Fitting a minibinder to an Ensifer monooxygenase

The surface covered by the binder was made of a helical stretch, a strand and the loop between them, with the target's amino terminus nearby. It belonged to an antibiotic biosynthesis monooxygenase from Ensifer, and it offered a mixture of charged and nonpolar side chains.

The target had this sequence: MTAYNCVRFRVRPGQEERFEQLFRSAGRDFEGLRKMALSKSADGSYFSIAEWESLEAIAAARPMMKANLDTFRDTLLELSQDLGVTDPISGEAIFEMAR

The starting design was a helical minibinder of 89 residues: SEEELEGLTPEERLHYELMSRLIIIPARYYDKPPEKFSEKVRRELEEELEAIMREAKENPEILEKIVRYLQDLGYEDMVKELIIKVRSQ

All structures and effects here were computed, and none was checked by experiment. Each mutant was made from, and compared with, the best design so far, called the baseline. The first baseline was the starting design, which could not be placed on the target with confidence.

The first mutant, p.Lys40Tyr in the binder's second helix, reduced predicted binding. An aromatic ring replaced a flexible, positive side chain, but neither version had a dependable pose, so contacts could not explain the loss.

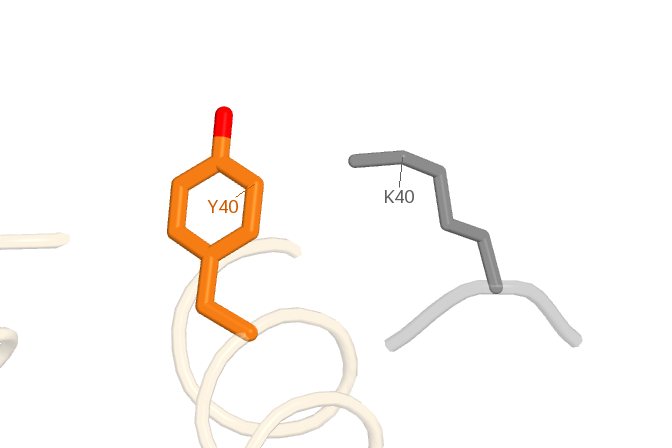
The p.Lys40Tyr swap, with the old side chain gray and the new one orange; target residues, blue in close-ups, were too distant to draw here. Only one of the repeated predictions is pictured each time, with dashes for its possible hydrogen bonds; the description keeps to bonds found in a majority of the models.

With p.Asp31His/p.Tyr69Leu, predicted affinity fell. The binder lost a negative charge in the loop after its first helix and a ring in its third helix. Its placement remained uncertain, and neither swap could be singled out.

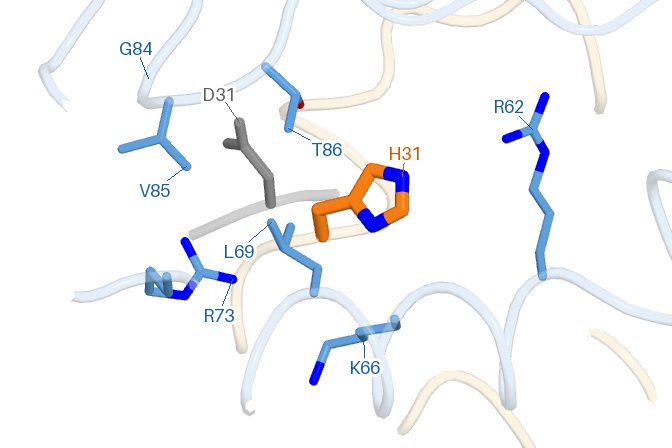
The p.Asp31His swap, with target residues including Arg62, Leu69, Arg73 and Thr86.

The pair p.Tyr16His/p.Tyr29Asp left predicted binding about unchanged. Tyrosines in the first helix and the following loop gave way to smaller, more polar residues, without producing a reliable pose. The baseline stayed as it was.

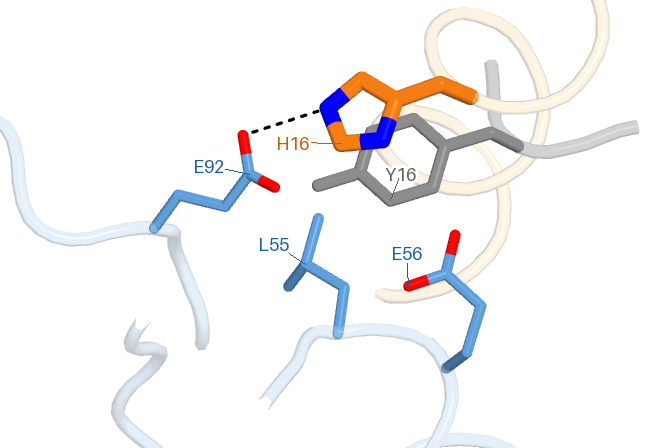
The p.Tyr16His swap beside target Leu55, Glu56 and Glu92.

Next came p.Ser1Val/p.Asp31Asn, and the predicted effect was negative. The binder's first residue became nonpolar, while loop position 31 kept its approximate shape and lost its charge. There were no trustworthy contacts to interpret.

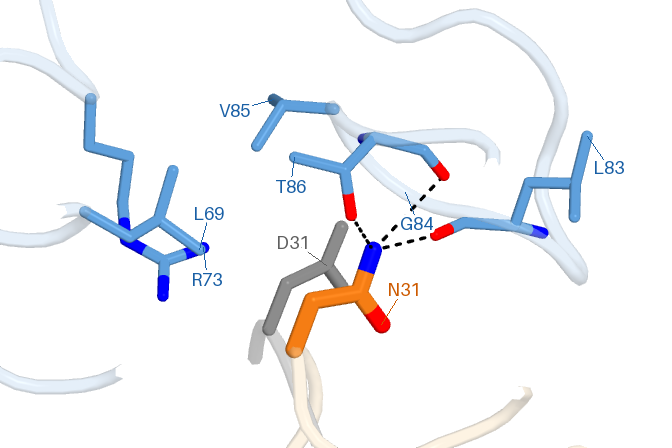
The p.Asp31Asn swap near target Leu69, Arg73 and Leu83 through Thr86.

The swap p.Ile23Val made no appreciable difference to predicted binding. It shortened a branched side chain in the first helix by one carbon. With the pose still unresolved, this said little about the position, and isoleucine was retained.

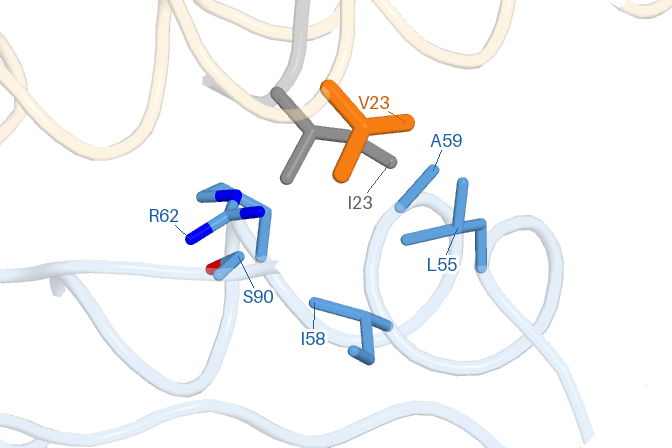
The p.Ile23Val swap with target Leu55, Ile58, Ala59, Arg62 and Ser90.

With p.Asp31Gln, the modelled interaction got weaker. This loop swap stood alone, suggesting that aspartate's charge or shorter reach was useful, although no settled pose showed why.

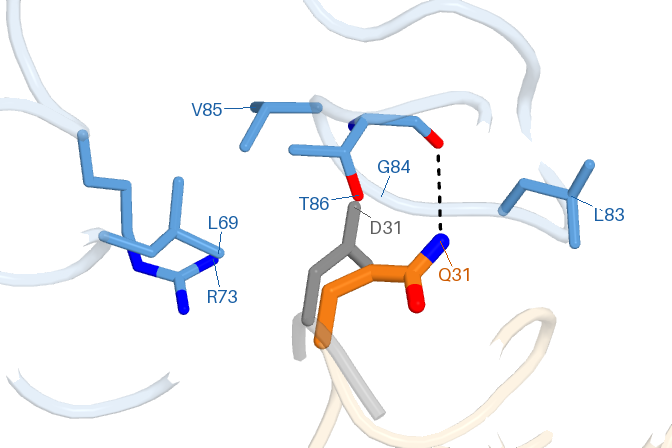
The p.Asp31Gln swap beside target Leu69, Arg73 and Leu83 through Thr86.

The mutant p.Ser1Leu/p.Pro26Val improved predicted binding and became the baseline. The binder now took up a well-defined position. Its Leu1 lay against target Met1, and the backbone of Val26, late in the first helix, formed a hydrogen bond with target Arg62. Proline restricts the backbone and lacks the amide hydrogen used in helical bonding, so removing it may have let the helix and adjoining loop settle against the target. This comparison alone could not divide the credit between the swaps.

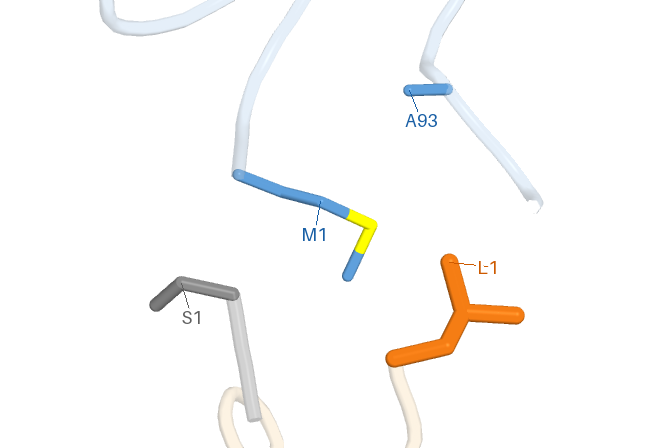
The p.Ser1Leu swap with target Met1 and Ala93.

On this baseline, p.Tyr30Gln was predicted to impair binding severely. Tyr30, in the binder's loop, had rested against Arg62 on the target's helix and Pro88 on its strand. With glutamine, the pose became uncertain again. A broad ring can cover both a proline and the flat or nonpolar parts of an arginine, and a slender, polar amide probably could not fill that role.

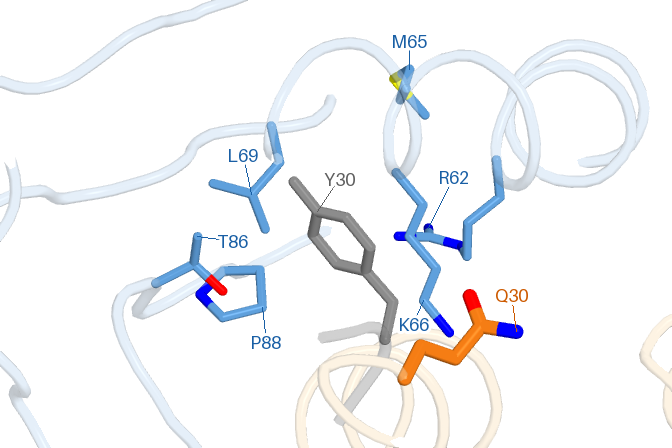
The p.Tyr30Gln swap among target residues including Arg62, Met65, Lys66 and Pro88.

For p.Asp31Leu/p.Leu73Lys, predicted affinity fell sharply. Binder Asp31 had formed a salt bridge with target Arg73, hydrogen bonded to Thr86 and the backbone of Val85, and packed against Leu69 and Thr86. Binder Leu73, in the third helix, had leaned on target Arg62. The mutant had no reliable placement. Either swap could have been responsible, since leucine cannot make aspartate's polar bonds and lysine would bring a positive charge toward an arginine.

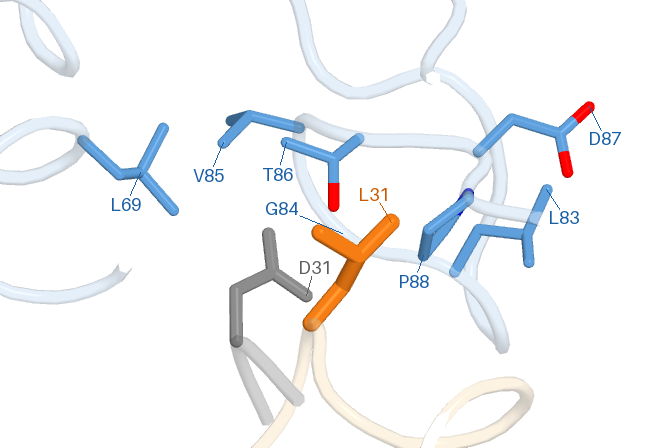
The p.Asp31Leu swap with target Leu69 and Leu83 through Pro88.

The single swap p.Asp31Arg greatly reduced predicted binding. The aspartate's links to target Arg73, Val85 and Thr86 gave way to an uncertain pose. The likely reason was that a long, positive side chain had replaced a short, negative one opposite the target's own arginine. That reading also fitted the earlier loss with neutral glutamine.

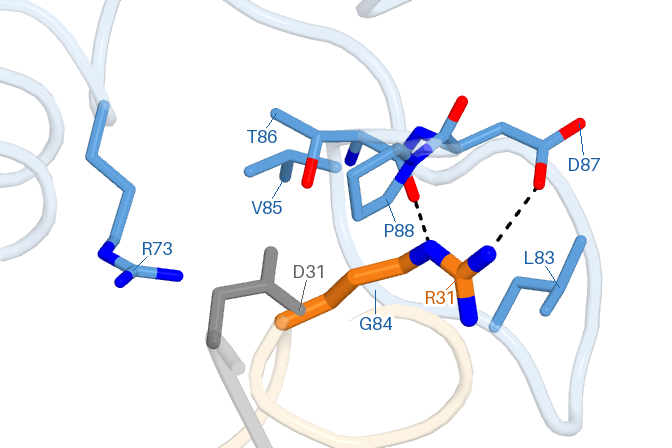
The p.Asp31Arg swap with target Arg73 and Leu83 through Pro88.

In the first helix, p.Tyr16Ile made the modelled interaction much weaker. Tyr16 had lain against Glu92 on the target's strand and hydrogen bonded to it, whereas the mutant could not be positioned reliably. Isoleucine has neither the reach of the ring nor its hydroxyl, and either loss could have mattered.

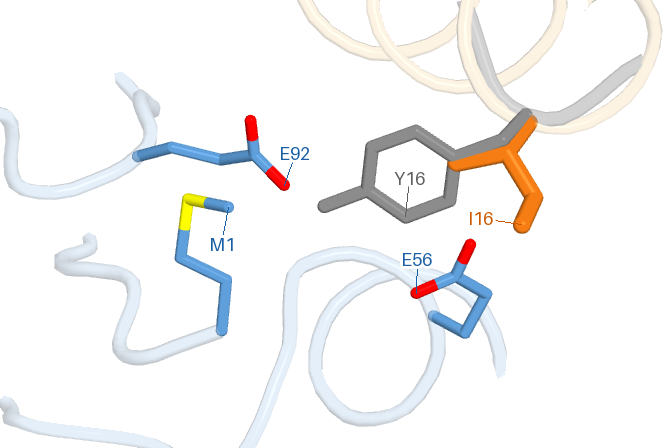
The p.Tyr16Ile swap near target Met1, Glu56 and Glu92.

For p.Ile24Tyr/p.Ala27Val, both in the first helix, the predicted effect was strongly negative. Ile24 had nestled against target Leu55 and Gly91, while Ala27 had only grazed target Arg62, Pro88 and Ser90. No dependable pose survived. Glycine lets a neighbour come very close to the backbone, so enlarging these binder residues may have crowded the strand, though the swaps were not tested separately.

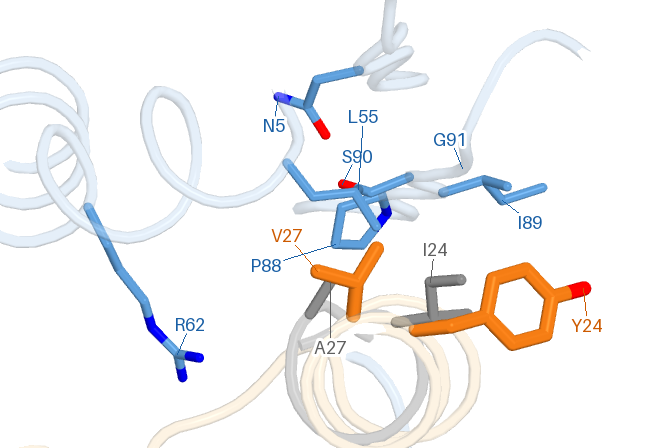
The p.Ile24Tyr/p.Ala27Val swaps with target residues including Leu55, Arg62 and Pro88 through Gly91.

The mutant p.Arg28Trp/p.Tyr29His was predicted to impair binding heavily. At the end of the first helix, Arg28 had formed a salt bridge with target Asp87 and rested on Leu83. Its loop neighbour Tyr29 had made only light contact with target Arg62 and Asp82. Losing the charge pair was a plausible reason why the placement became doubtful, but tryptophan's bulk or the histidine could also have contributed.

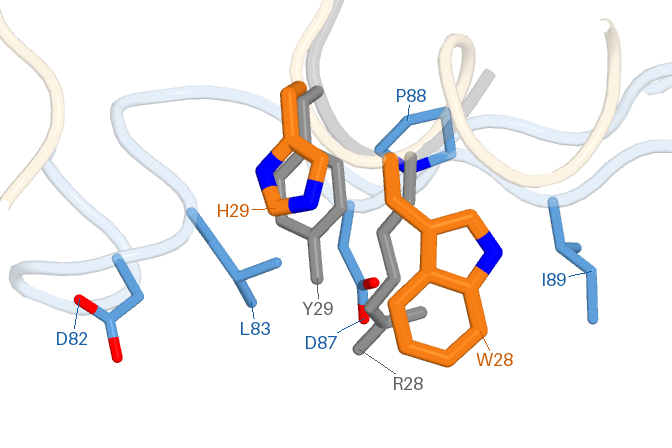
The p.Arg28Trp/p.Tyr29His swaps beside target Asp82, Leu83, Asp87, Pro88 and Ile89.

With p.Val26Met/p.Asp31Arg, predicted affinity fell steeply. The binder lost the defined pose in which its Val26 backbone met target Arg62 and its Asp31 met target Arg73. Arginine at position 31 had already caused a large loss by itself, so this mutant revealed little about methionine at position 26.

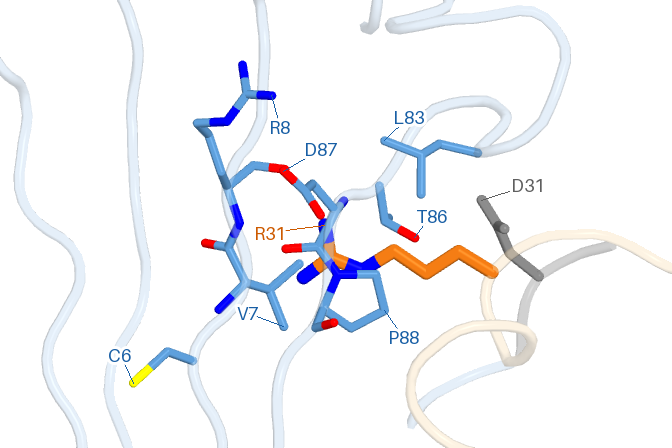
The p.Asp31Arg swap with target residues including Arg8, Leu83, Thr86 and Asp87.

Then came p.Tyr16Phe/p.Tyr29Phe, and predicted binding was greatly reduced. Each position kept its ring and lost only its hydroxyl, yet the pose was no longer secure. Tyr16's hydrogen bond to target Glu92 seemed a likelier cause than Tyr29's faint contacts with target Arg62 and Asp82, but the paired swaps left that open.

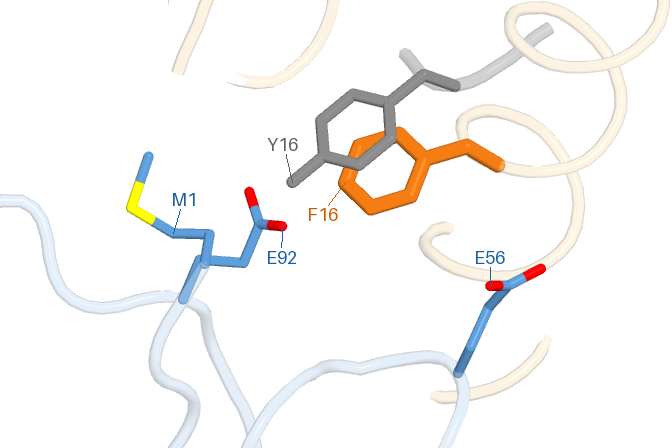
The p.Tyr16Phe swap beside target Met1, Glu56 and Glu92.

With p.Leu1Ser/p.Leu73Ile, the modelled interaction got much stronger, and both swaps entered the baseline. The restored Ser1 only brushed target Met1, where leucine had packed against it. In the third helix, Ile73 rested on target Arg62 as Leu73 had. The new contacts appeared in the binder's loop: Tyr29 settled against target Asp82, and Tyr30 packed against target Met65 and hydrogen bonded to its backbone. Binder Lys32, meanwhile, lost a hydrogen bond to the backbone of target Gln81.

Isoleucine branches closer to the backbone than leucine, which may have adjusted the packing around target Arg62 and seated the loop better, although neither swap was isolated. Leucine at position 1 was evidently unnecessary for a defined pose here, which pointed toward Val26 as the source of the earlier gain.

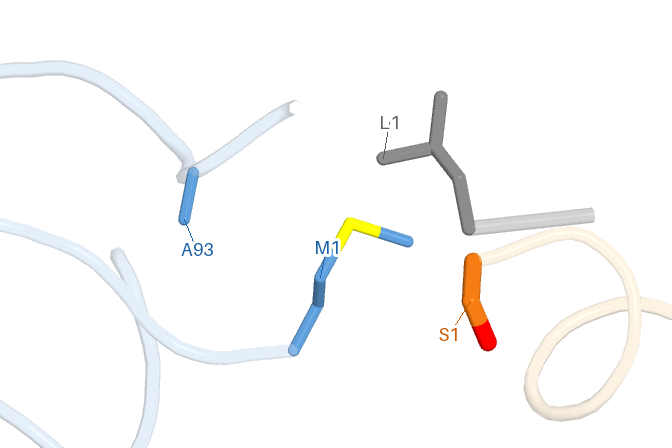
The p.Leu1Ser swap with target Met1 and Ala93.

The swap p.Met19Phe had a positive predicted effect and was carried forward. Neither methionine nor phenylalanine at this first-helix position kept a consistent contact with the target, but binder Tyr29 gained packing against target Leu83. The effect was presumably indirect. A rigid ring might have firmed up the binder's own packing, though the contacts did not establish that.

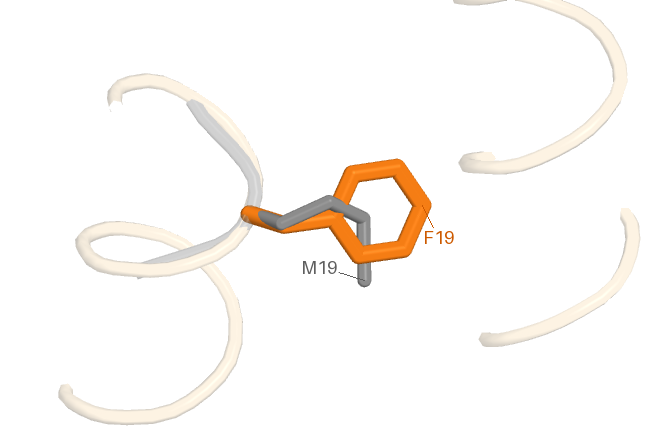
The p.Met19Phe swap, with no target residue near enough to draw.

Further along that helix, p.Ile24His sharply lowered predicted affinity. Isoleucine had fitted against target Leu55 and Gly91, and with histidine the binder had no reliable position. A flat, polar ring was probably a poor match for this close, nonpolar contact, in keeping with the earlier mutant that carried tyrosine here.

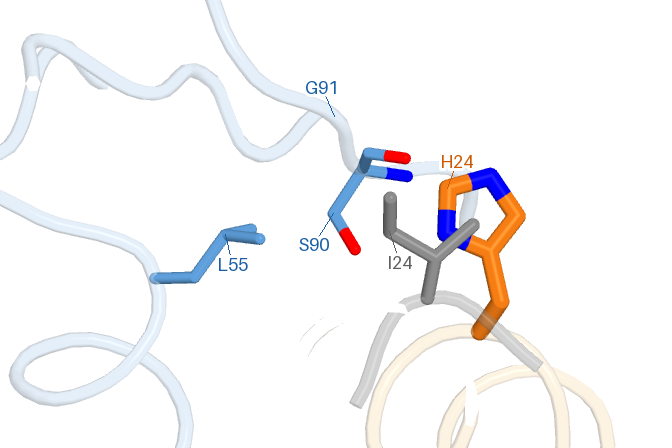
The p.Ile24His swap near target Leu55, Ser90 and Gly91.

The pair p.Tyr16Phe/p.Ile24Trp left the modelled interaction far weaker. This time the new contacts could be read. Phe16 lay against target Met1 and Glu92 but lacked tyrosine's hydrogen bond. Trp24 gave up the packing on target Leu55 and Gly91 and merely skimmed Ser90. Binder Ser20 gained a hydrogen bond to target Glu92, and Arg28 gained contact with target Leu83. Target Pro88, however, lost both its backbone hydrogen bond with binder Arg28 and its packing with Tyr30. The bulky tryptophan may have shifted the helix against the strand, although the missing hydroxyl could have shared the blame.

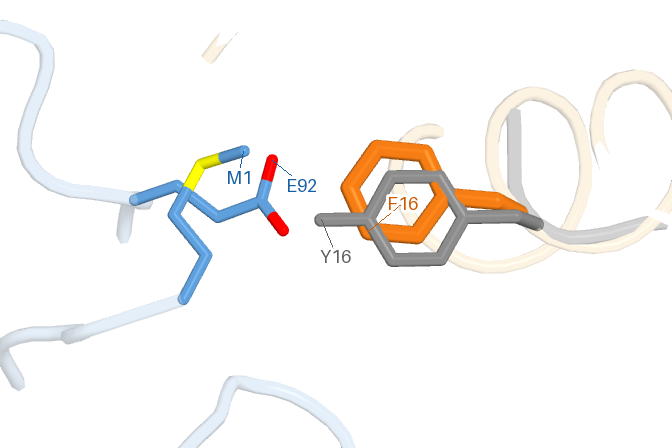
The p.Tyr16Phe swap with target Met1 and Glu92.

The best design overall therefore differed from the start by p.Met19Phe/p.Pro26Val/p.Leu73Ile, with position 1 back at serine. Its predicted binding was greatly improved over the starting design, and its interface was modelled with confidence.

Its sequence was: SEEELEGLTPEERLHYELFSRLIIIVARYYDKPPEKFSEKVRRELEEELEAIMREAKENPEILEKIVRYLQDIGYEDMVKELIIKVRSQ

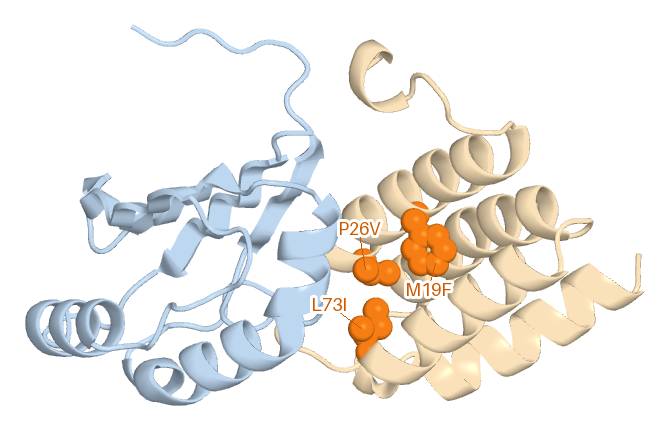
The whole final complex, with the target pale blue, the binder pale orange and the side chains changed by p.Met19Phe/p.Pro26Val/p.Leu73Ile as orange spheres.

Taken together, the predictions favored a binder that laid its first helix and the following loop across the target's helical stretch and strand. Single swaps gave the clearest support to four binder positions. Position 31 called for a short, acidic side chain opposite target Arg73, and position 30 for an aromatic ring among target Arg62, Met65, Lys66 and Pro88. Position 24 favored a branched, nonpolar residue against target Leu55 and Gly91. Position 16 favored tyrosine, probably because it could reach target Glu92 with a hydrogen bond.

Other contacts in the best model were less directly tested. Binder Arg28 and Lys32 formed salt bridges with target Asp87 and Glu78, respectively, while binder Tyr29, Ser38 and Val41 gathered around target Asp82. Binder Ile23 and Tyr69 both met target Ala59. The predictions also favored valine at position 26 and isoleucine at position 73, both beside target Arg62 and each introduced with another swap, along with phenylalanine at position 19 as apparent indirect support.

What the predictions disfavored was removing or reversing the charge at position 31, putting a ring at position 24, and replacing the tyrosines at positions 16 and 30. They favored keeping those side chains intact and refining the nonpolar residues around them.